# Shaping a minibinder against an archaeal HTH iclR-type protein

The starting design is a 66-residue minibinder that lays two helices against a mostly helical patch of its target, an archaeal HTH iclR-type domain-containing protein.

Target sequence: MSDTKIFRRMPRKLLEKVAALPDMLKEPFVALYCLESSLNRPVKAAEVAKHIGKARAYTHSLLLQLERLGLVKTSKKGKVKLFSINPERGKKE

Starting design: SPNMSPAERAARARRIEKRLKKLTKRAMRYEKAADKEKDPKRKKELEDIVDEKEDIQEDLLDQLNQ

This is the structural model for those sequences.
């Protein structure tokens, strides 16, 4: 399975962070990771929502909570807000 | 704010979380209405309302960081 195969490749340190998340945040995080890996680009909240079968506004609130925890980052392309996994080694160089 | 007691911080967080929950439910109702709307002008109006609610979601979550 595509999602299962991508999940198996997730770095161990990131898997540990996911395991420590509240259950409601696990699903959108894993979905974002899989979608970003498959598409090789930042992802819209609507795309994550479609992937997990939830409403966009609900999913958007969960992705923002993940950003607050430092696990997800946001960017914009025009008016469109995009989400991506925040790298474990997110320090600038 | 670093000047709040733990109890004051928890109470503020509960108030913001309650507002976020109500806002999200309201946005979901507009989203459902937009999905059913066949008139392109009305559909866009409903979608714009969802976008506005999502901007407020961002503000509320930023307040939780304070």
């Amino acid at each position: 399975m595509s999602d299962t195969k991508i999940f198996r490749r997730m770095p161990r340190k990131l898997l540990e962070k996911v395991a420590a998340l509240p259950d409601m945040l696990k699903e959108p995080f894993v979905a974002l990771y899989c979608l970003e890996s498959s598409l090789n680009r930042p992802v819209k909240a609507a795309e994550v929502a479609k992937h997990i079968g939830k409403a966009r506004a609900y999913t958007h609130s969960l992705l923002l909570q993940l950003e607050r925890l430092g696990l997800v980052k946001t960017s914009k392309k025009g008016k469109v807000k995009l989400f991506s996994i925040n790298p474990e080694r997110g320090k600038k160089e | 704010s670093p000047n709040m007691s733990p109890a004051e911080r928890a109470a503020r967080a509960r108030r913001i979380e309650k507002r976020l929950k109500k806002l999200t439910k309201r946005a979901m109702r507009y989203e459902k209405a937009a999905d059913k709307e066949k008139d392109p002008k009305r559909k866009k109006e409903l979608e714009d309302i969802v976008d506005e609610k999502e901007d407020i979601q961002e503000d509320l979550l930023d307040q939780l960081n304070q």

All structures and binding effects described here are computed, and none has been measured.

On the binder's first helix, Thr24, Met28 and Glu31 meet the target's stretch from Ala55 to Tyr58. On the second, Asp51 and Glu54 form salt bridges with target Arg56, Gln57 hydrogen-bonds to target His60 and the Ala57 backbone, and Glu58 pairs with target Lys81. Farther along, binder Leu61 rests against target Leu64 and Gln65, while binder Leu64 and Asn65 touch target Arg68.

Each candidate mutates the parent sequence, meaning the best binder design up to that point.

## 1. What does Ala27Arg do on the first helix?

It brings a large predicted loss. Binder Ala27 only grazes target Ala57, and with arginine the complex cannot be modelled reliably. A long, positive side chain may be hard to fit here, particularly near target Arg56.

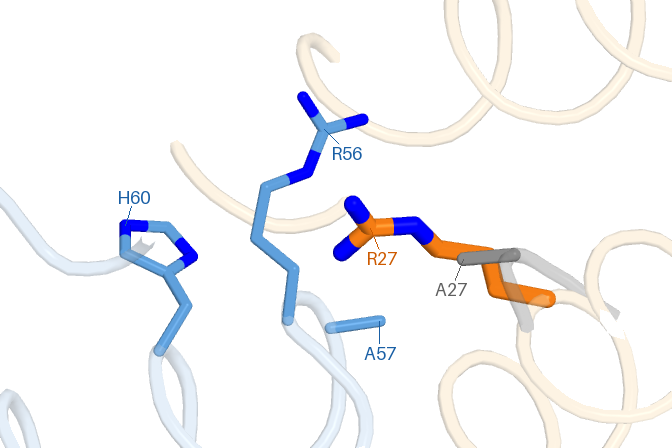
Ala27Arg is shown with the old side chain in gray, the new one in orange, and target Arg56, Ala57 and His60 in blue. Dashes in these pictures mark polar contacts in a single prediction; the description keeps to bonds found in a majority of the models.

## 2. How does the opposite charge, Ala27Glu, fare?

This candidate ranks lower than the parent sequence. Again, no dependable binding arrangement emerges. Since both charges lose to alanine, the likelier problem is size: the spot beside target Ala57 seems to suit a small residue.

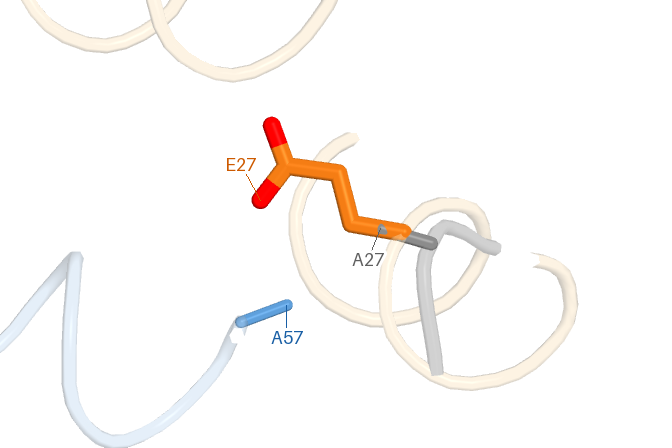
Ala27Glu appears beside target Ala57.

## 3. What follows from Glu54Lys on the second helix?

The mutation is computed to be unfavorable. Binder Glu54 forms a salt bridge with target Arg56 and lies against His60. The lysine candidate's placement is uncertain, but the charge reversal plausibly turns attraction to Arg56 into repulsion.

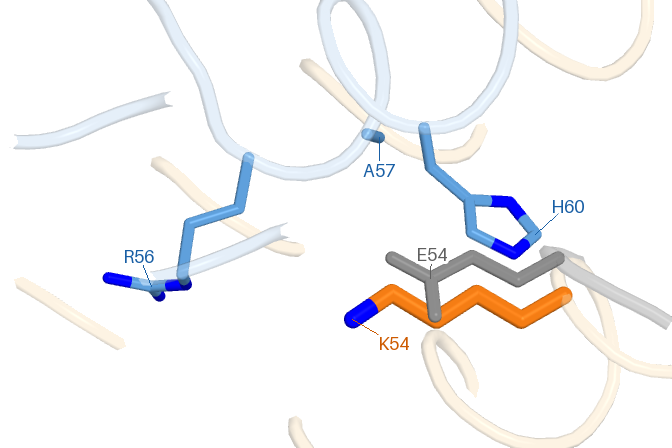
Glu54Lys is drawn with target Arg56, Ala57 and His60.

## 4. Where does Leu64Tyr rank?

It ranks lower. Binder Leu64, near the end of the second helix, leans on target Arg68. Tyrosine adds a ring and a hydroxyl, but the resulting model is too uncertain to show whether either is responsible.

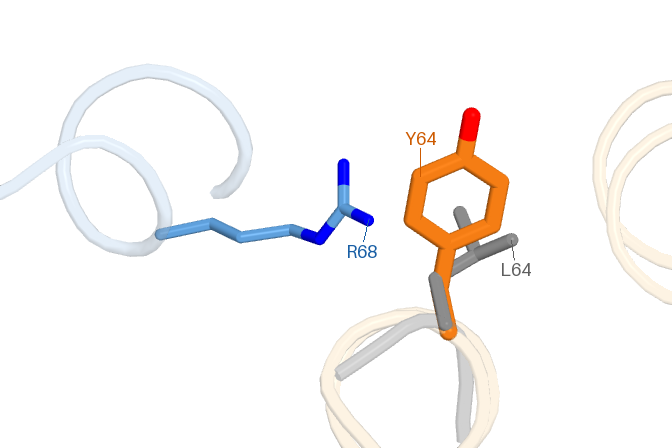
Leu64Tyr is overlaid on the parent sequence's pose, next to target Arg68.

## 5. What is the effect of Leu61Met?

The result is a large predicted gain, and this candidate becomes the parent sequence. Like leucine, binder Met61 sits against target Leu64 and Gln65, but it also reaches Arg68. Its longer, unbranched side chain probably follows this surface more closely, including the nonpolar stem of the arginine.

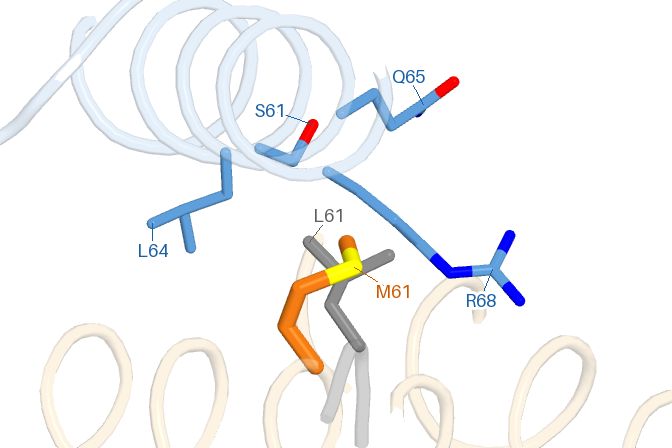
Leu61Met is shown among target Ser61, Leu64, Gln65 and Arg68.

## 6. How does the pair Glu54Asn/Leu64Phe perform?

It ranks far lower than the new parent sequence. Neutral asparagine cannot keep binder Glu54's salt bridge to target Arg56, and phenylalanine changes the shape offered to target Arg68. The binder has no reliable placement, and this candidate alone cannot divide the loss between the mutations.

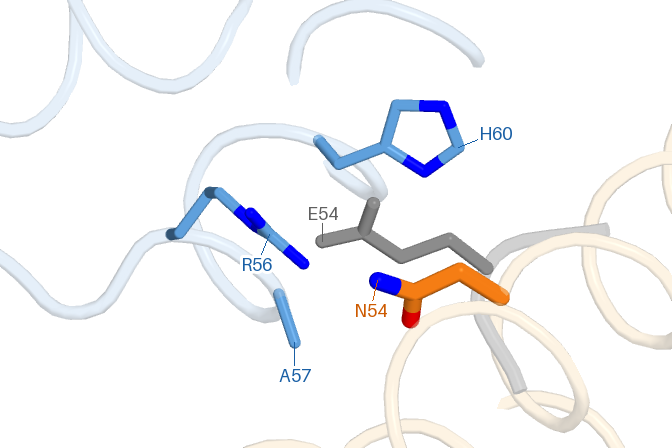
Glu54Asn is overlaid on the parent sequence's pose, with target Arg56, Ala57 and His60.

## 7. What happens with Glu54Asn/Gln57Thr?

This pair is computed to be strongly unfavorable. Besides removing the charge at position 54, it replaces binder Gln57, which hydrogen-bonds to target His60 and the Ala57 backbone. Threonine may be too short to span those partners, though the new contacts are uncertain and either mutation could be responsible.

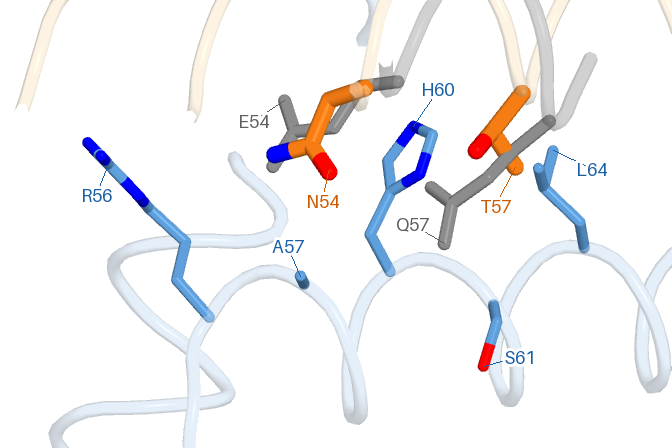
Glu54Asn/Gln57Thr appears with target Arg56, Ala57, His60, Ser61 and Leu64.

## 8. How does Gln57Glu/Glu58Tyr compare?

A large predicted loss follows, with no trustworthy model of the complex. Glutamate has nearly the shape of binder Gln57 but lacks its hydrogen-bond-donating amide. Tyrosine removes the carboxylate through which binder Glu58 engages target His60 and Lys81. Either mutation could disrupt this polar network.

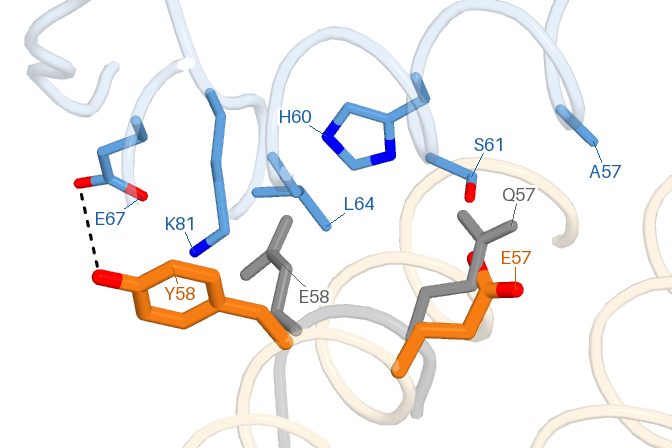
Gln57Glu/Glu58Tyr is drawn with target Ala57, His60, Ser61, Leu64, Glu67 and Lys81.

## 9. What comes of Met61Glu/Leu64Phe?

The candidate ranks higher, and both mutations enter the parent sequence. Binder Glu61 stays against target Leu64, gives up Gln65 and forms a salt bridge with Arg68. Binder Phe64 lies against that same arginine, although hydrogen bonds to it from binder Asn65 and the backbone at position 64 disappear.

An acid and an aromatic ring are both natural partners for arginine's flat, positive tip. That may explain the predicted gain, but the credit belongs to the pair.

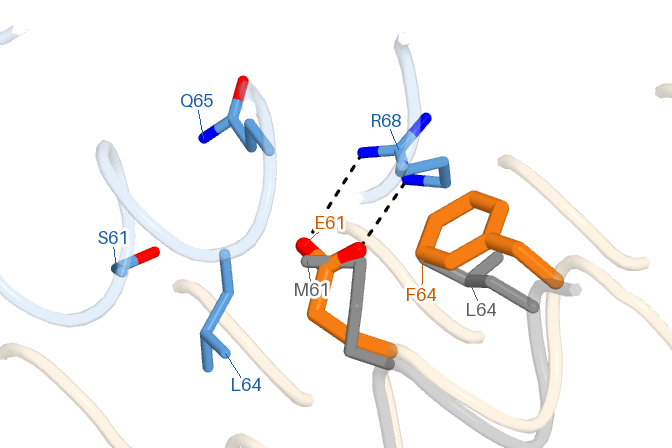
Met61Glu/Leu64Phe is shown beside target Ser61, Leu64, Gln65 and Arg68.

## 10. What does Glu54Met change?

It is computed to be favorable and is carried forward. Binder Met54 gives up the salt bridge to target Arg56 but nestles against Arg56, Ala57 and His60. Binder Val50 also comes to touch that arginine. On the first helix, Met28 leaves target Ala55, and Glu31 loses its hydrogen bond to the target's Ala57 backbone.

Broader nonpolar contact appears to outweigh these losses, perhaps because binder Asp51 still offers the arginine a negative charge.

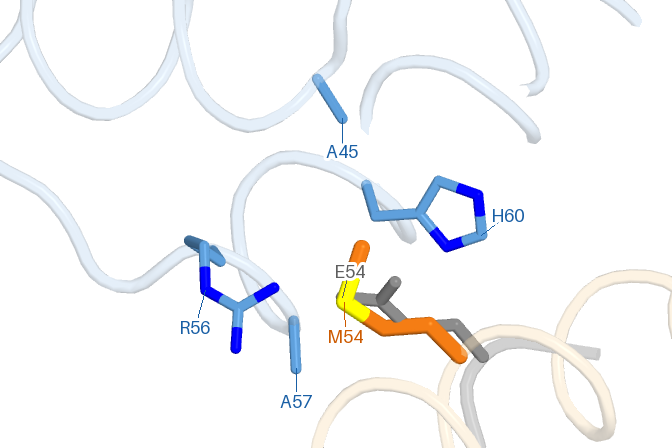
Glu54Met is seen with target Ala45, Arg56, Ala57 and His60.

## 11. Where does Glu31His/Glu61Phe stand?

It ranks far lower. Binder His31 still touches target Ala55 but loses glutamate's contact with Arg56, including a hydrogen bond to its backbone. Binder Phe61 covers target Leu64 and Gln65 but forfeits the salt bridge to Arg68. Polar links thus vanish at both ends of the interface, and both losses may contribute.

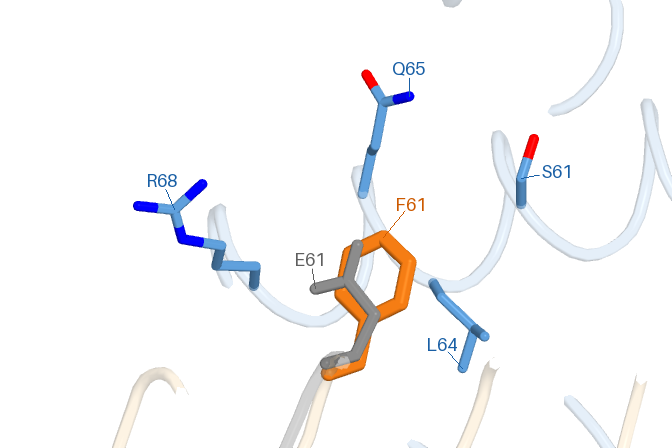
Glu61Phe appears with target Ser61, Leu64, Gln65 and Arg68.

## 12. How does Glu47Tyr affect the design?

The candidate ranks about the same and is not kept. Binder Tyr47 rests on target Arg56, replacing a hydrogen bond from the Glu47 backbone. Binder Val50 and Asp51 lose their contacts with that arginine, while Thr24 and Met28 pick up target Tyr58 and Ala55, respectively. The exchanges seem to cancel.

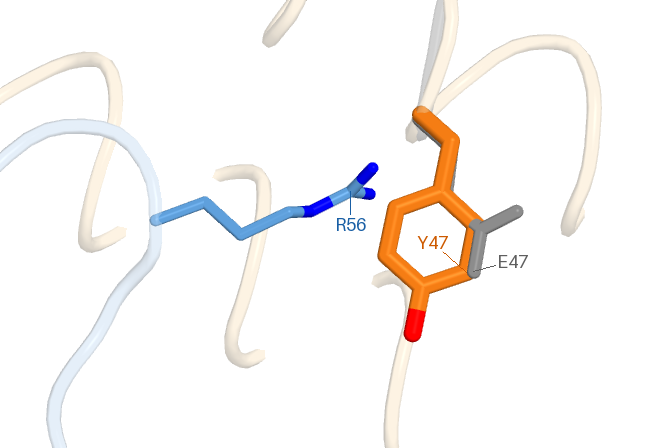
Glu47Tyr is drawn next to target Arg56.

## 13. What is the result of Met54Lys?

The predicted loss is large. Of methionine's partners, target Arg56, Ala57 and His60, lysine keeps only His60. Binder Val50 and Asp51 also part from Arg56, and regained first-helix contacts do not compensate. As in candidate 3, a positive charge beside this arginine is the likely difficulty.

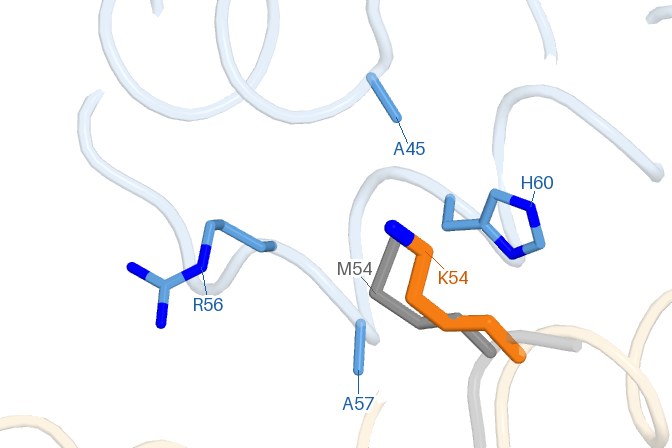
Met54Lys is shown among target Ala45, Arg56, Ala57 and His60.

## 14. How does Phe64Ser fare?

Serine is computed to be unfavorable here. The ring of binder Phe64 lies against target Arg68, which the small serine scarcely reaches. Binder Glu58 also slips away from target Leu64. Position 64 probably needs enough bulk to cover part of the arginine.

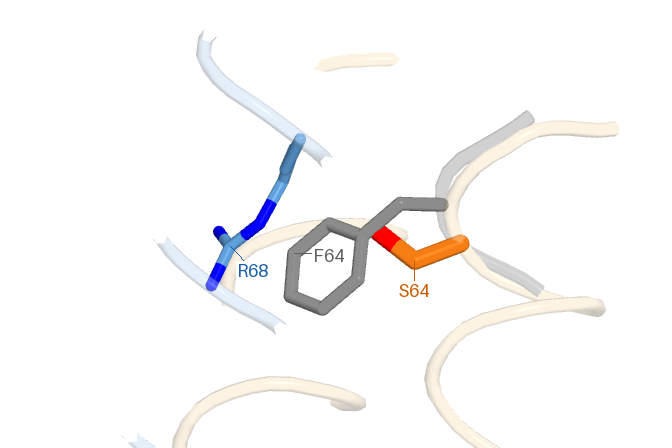
Phe64Ser appears beside target Arg68.

## 15. What does Val50Ile do?

Predicted binding is essentially unchanged, so valine stays. Both side chains touch target Arg56 from the binder's second helix, and isoleucine's extra carbon finds no new partner.

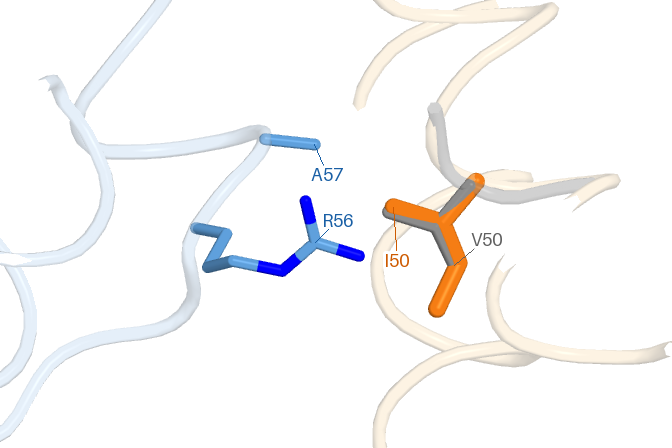
Val50Ile is seen with target Arg56 and Ala57.

## 16. Where does Glu61Val/Phe64Leu rank?

It comes out about level with the parent sequence, which is retained. Binder Val61 loses the salt bridge but touches both target Leu64 and Arg68, and binder Leu64 maintains contact with the arginine. Meanwhile, binder Glu17 forms its own salt bridge to target Arg68, possibly standing in for Glu61.

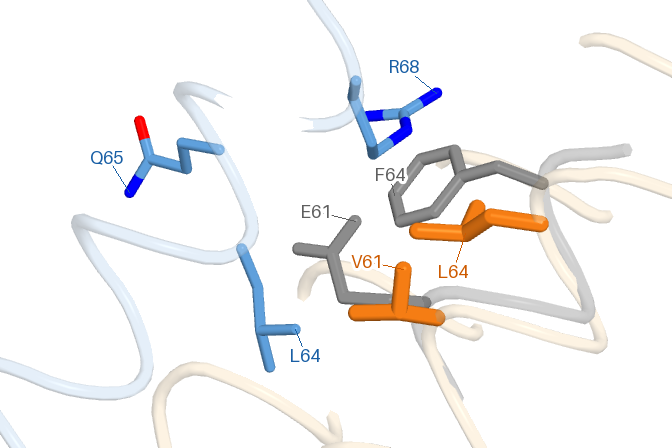
Glu61Val/Phe64Leu is drawn with target Leu64, Gln65 and Arg68.

## 17. What follows from Asp51Glu/Gln57Leu?

Together they are computed to be strongly unfavorable, and the binder's placement becomes uncertain. Position 51 keeps the negative charge that pairs with target Arg56. Leucine, however, cannot reproduce binder Gln57's hydrogen bonds to target His60 and the Ala57 backbone, which makes it the likelier cause.

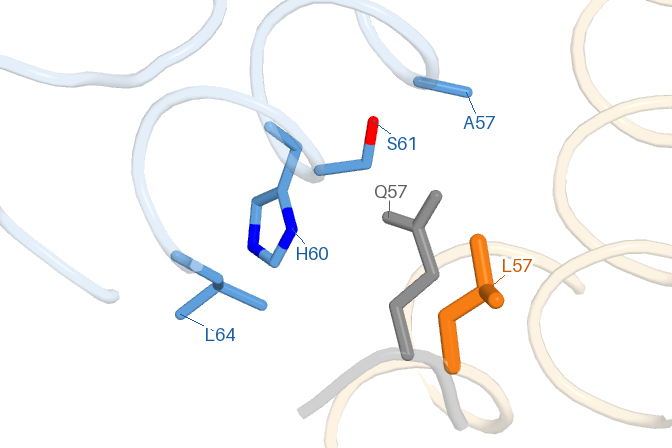
Gln57Leu is shown with target Ala57, His60, Ser61 and Leu64.

## 18. What does Asp51Glu do alone?

Its computed effect is neutral, and it is not adopted. Binder Glu51 preserves the salt bridge with target Arg56. Binder Val50 loses touch with that arginine, while the first helix regains some contacts. This tolerance points to Gln57Leu as the main source of the predicted loss in candidate 17.

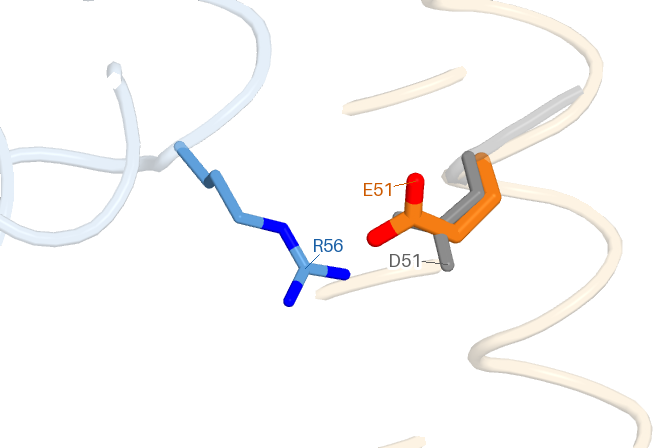
Asp51Glu appears next to target Arg56.

## 19. How does Glu61Leu compare?

It ranks lower. Binder Leu61 still meets target Leu64 but no longer engages Arg68, and a new contact between binder Thr24 and target Tyr58 does not make up the difference. This single mutation supports the inference that position 61 contributes by reaching the arginine.

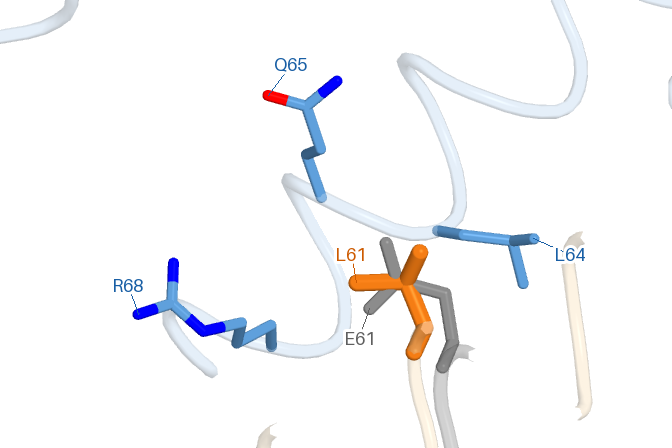
Glu61Leu is drawn beside target Leu64, Gln65 and Arg68.

## The resulting design

The best design overall is candidate 10, which ranks far higher than the start. It carries Glu54Met/Leu61Glu/Leu64Phe, with position 61 having passed through methionine.

Final sequence: SPNMSPAERAARARRIEKRLKKLTKRAMRYEKAADKEKDPKRKKELEDIVDEKMDIQEDLEDQFNQ

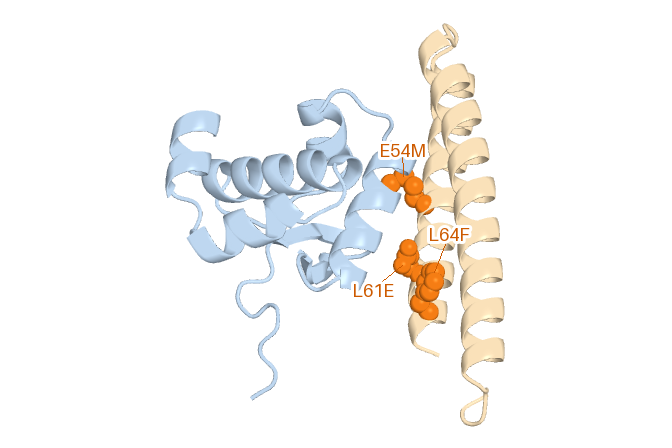
The whole final complex shows the target in pale blue and the binder in pale orange, with the mutated side chains Met54, Glu61 and Phe64 as orange spheres.

## What this target wants from a binder

The predictions favor a helix that engages target Arg56 at one end and Arg68 at the other, with polar contacts to His60 between them.

Around target Arg56, they favor an acid at binder position 51, either aspartate or glutamate, beside a flexible, nonpolar methionine at 54. Valine and isoleucine serve equally at 50, and position 47 tolerates tyrosine. In the middle, the predictions support keeping binder Gln57 for its hydrogen bonds to target His60 and the Ala57 backbone. Binder Glu31 and Glu58 also look worth keeping, although each is changed only as part of a pair.

Around target Arg68, the predictions favor a side chain at binder position 61 that reaches the arginine, by salt bridge or close packing, together with a sizeable nonpolar residue at 64. Glu61 with Phe64 and Val61 with Leu64 rank about equally.

The binder choices computed to be unfavorable are long, charged residues at 27, lysine at 54, leucine at 61, and serine or tyrosine at 64. Every pair that replaces Gln57 or puts asparagine at 54 also brings a large predicted loss.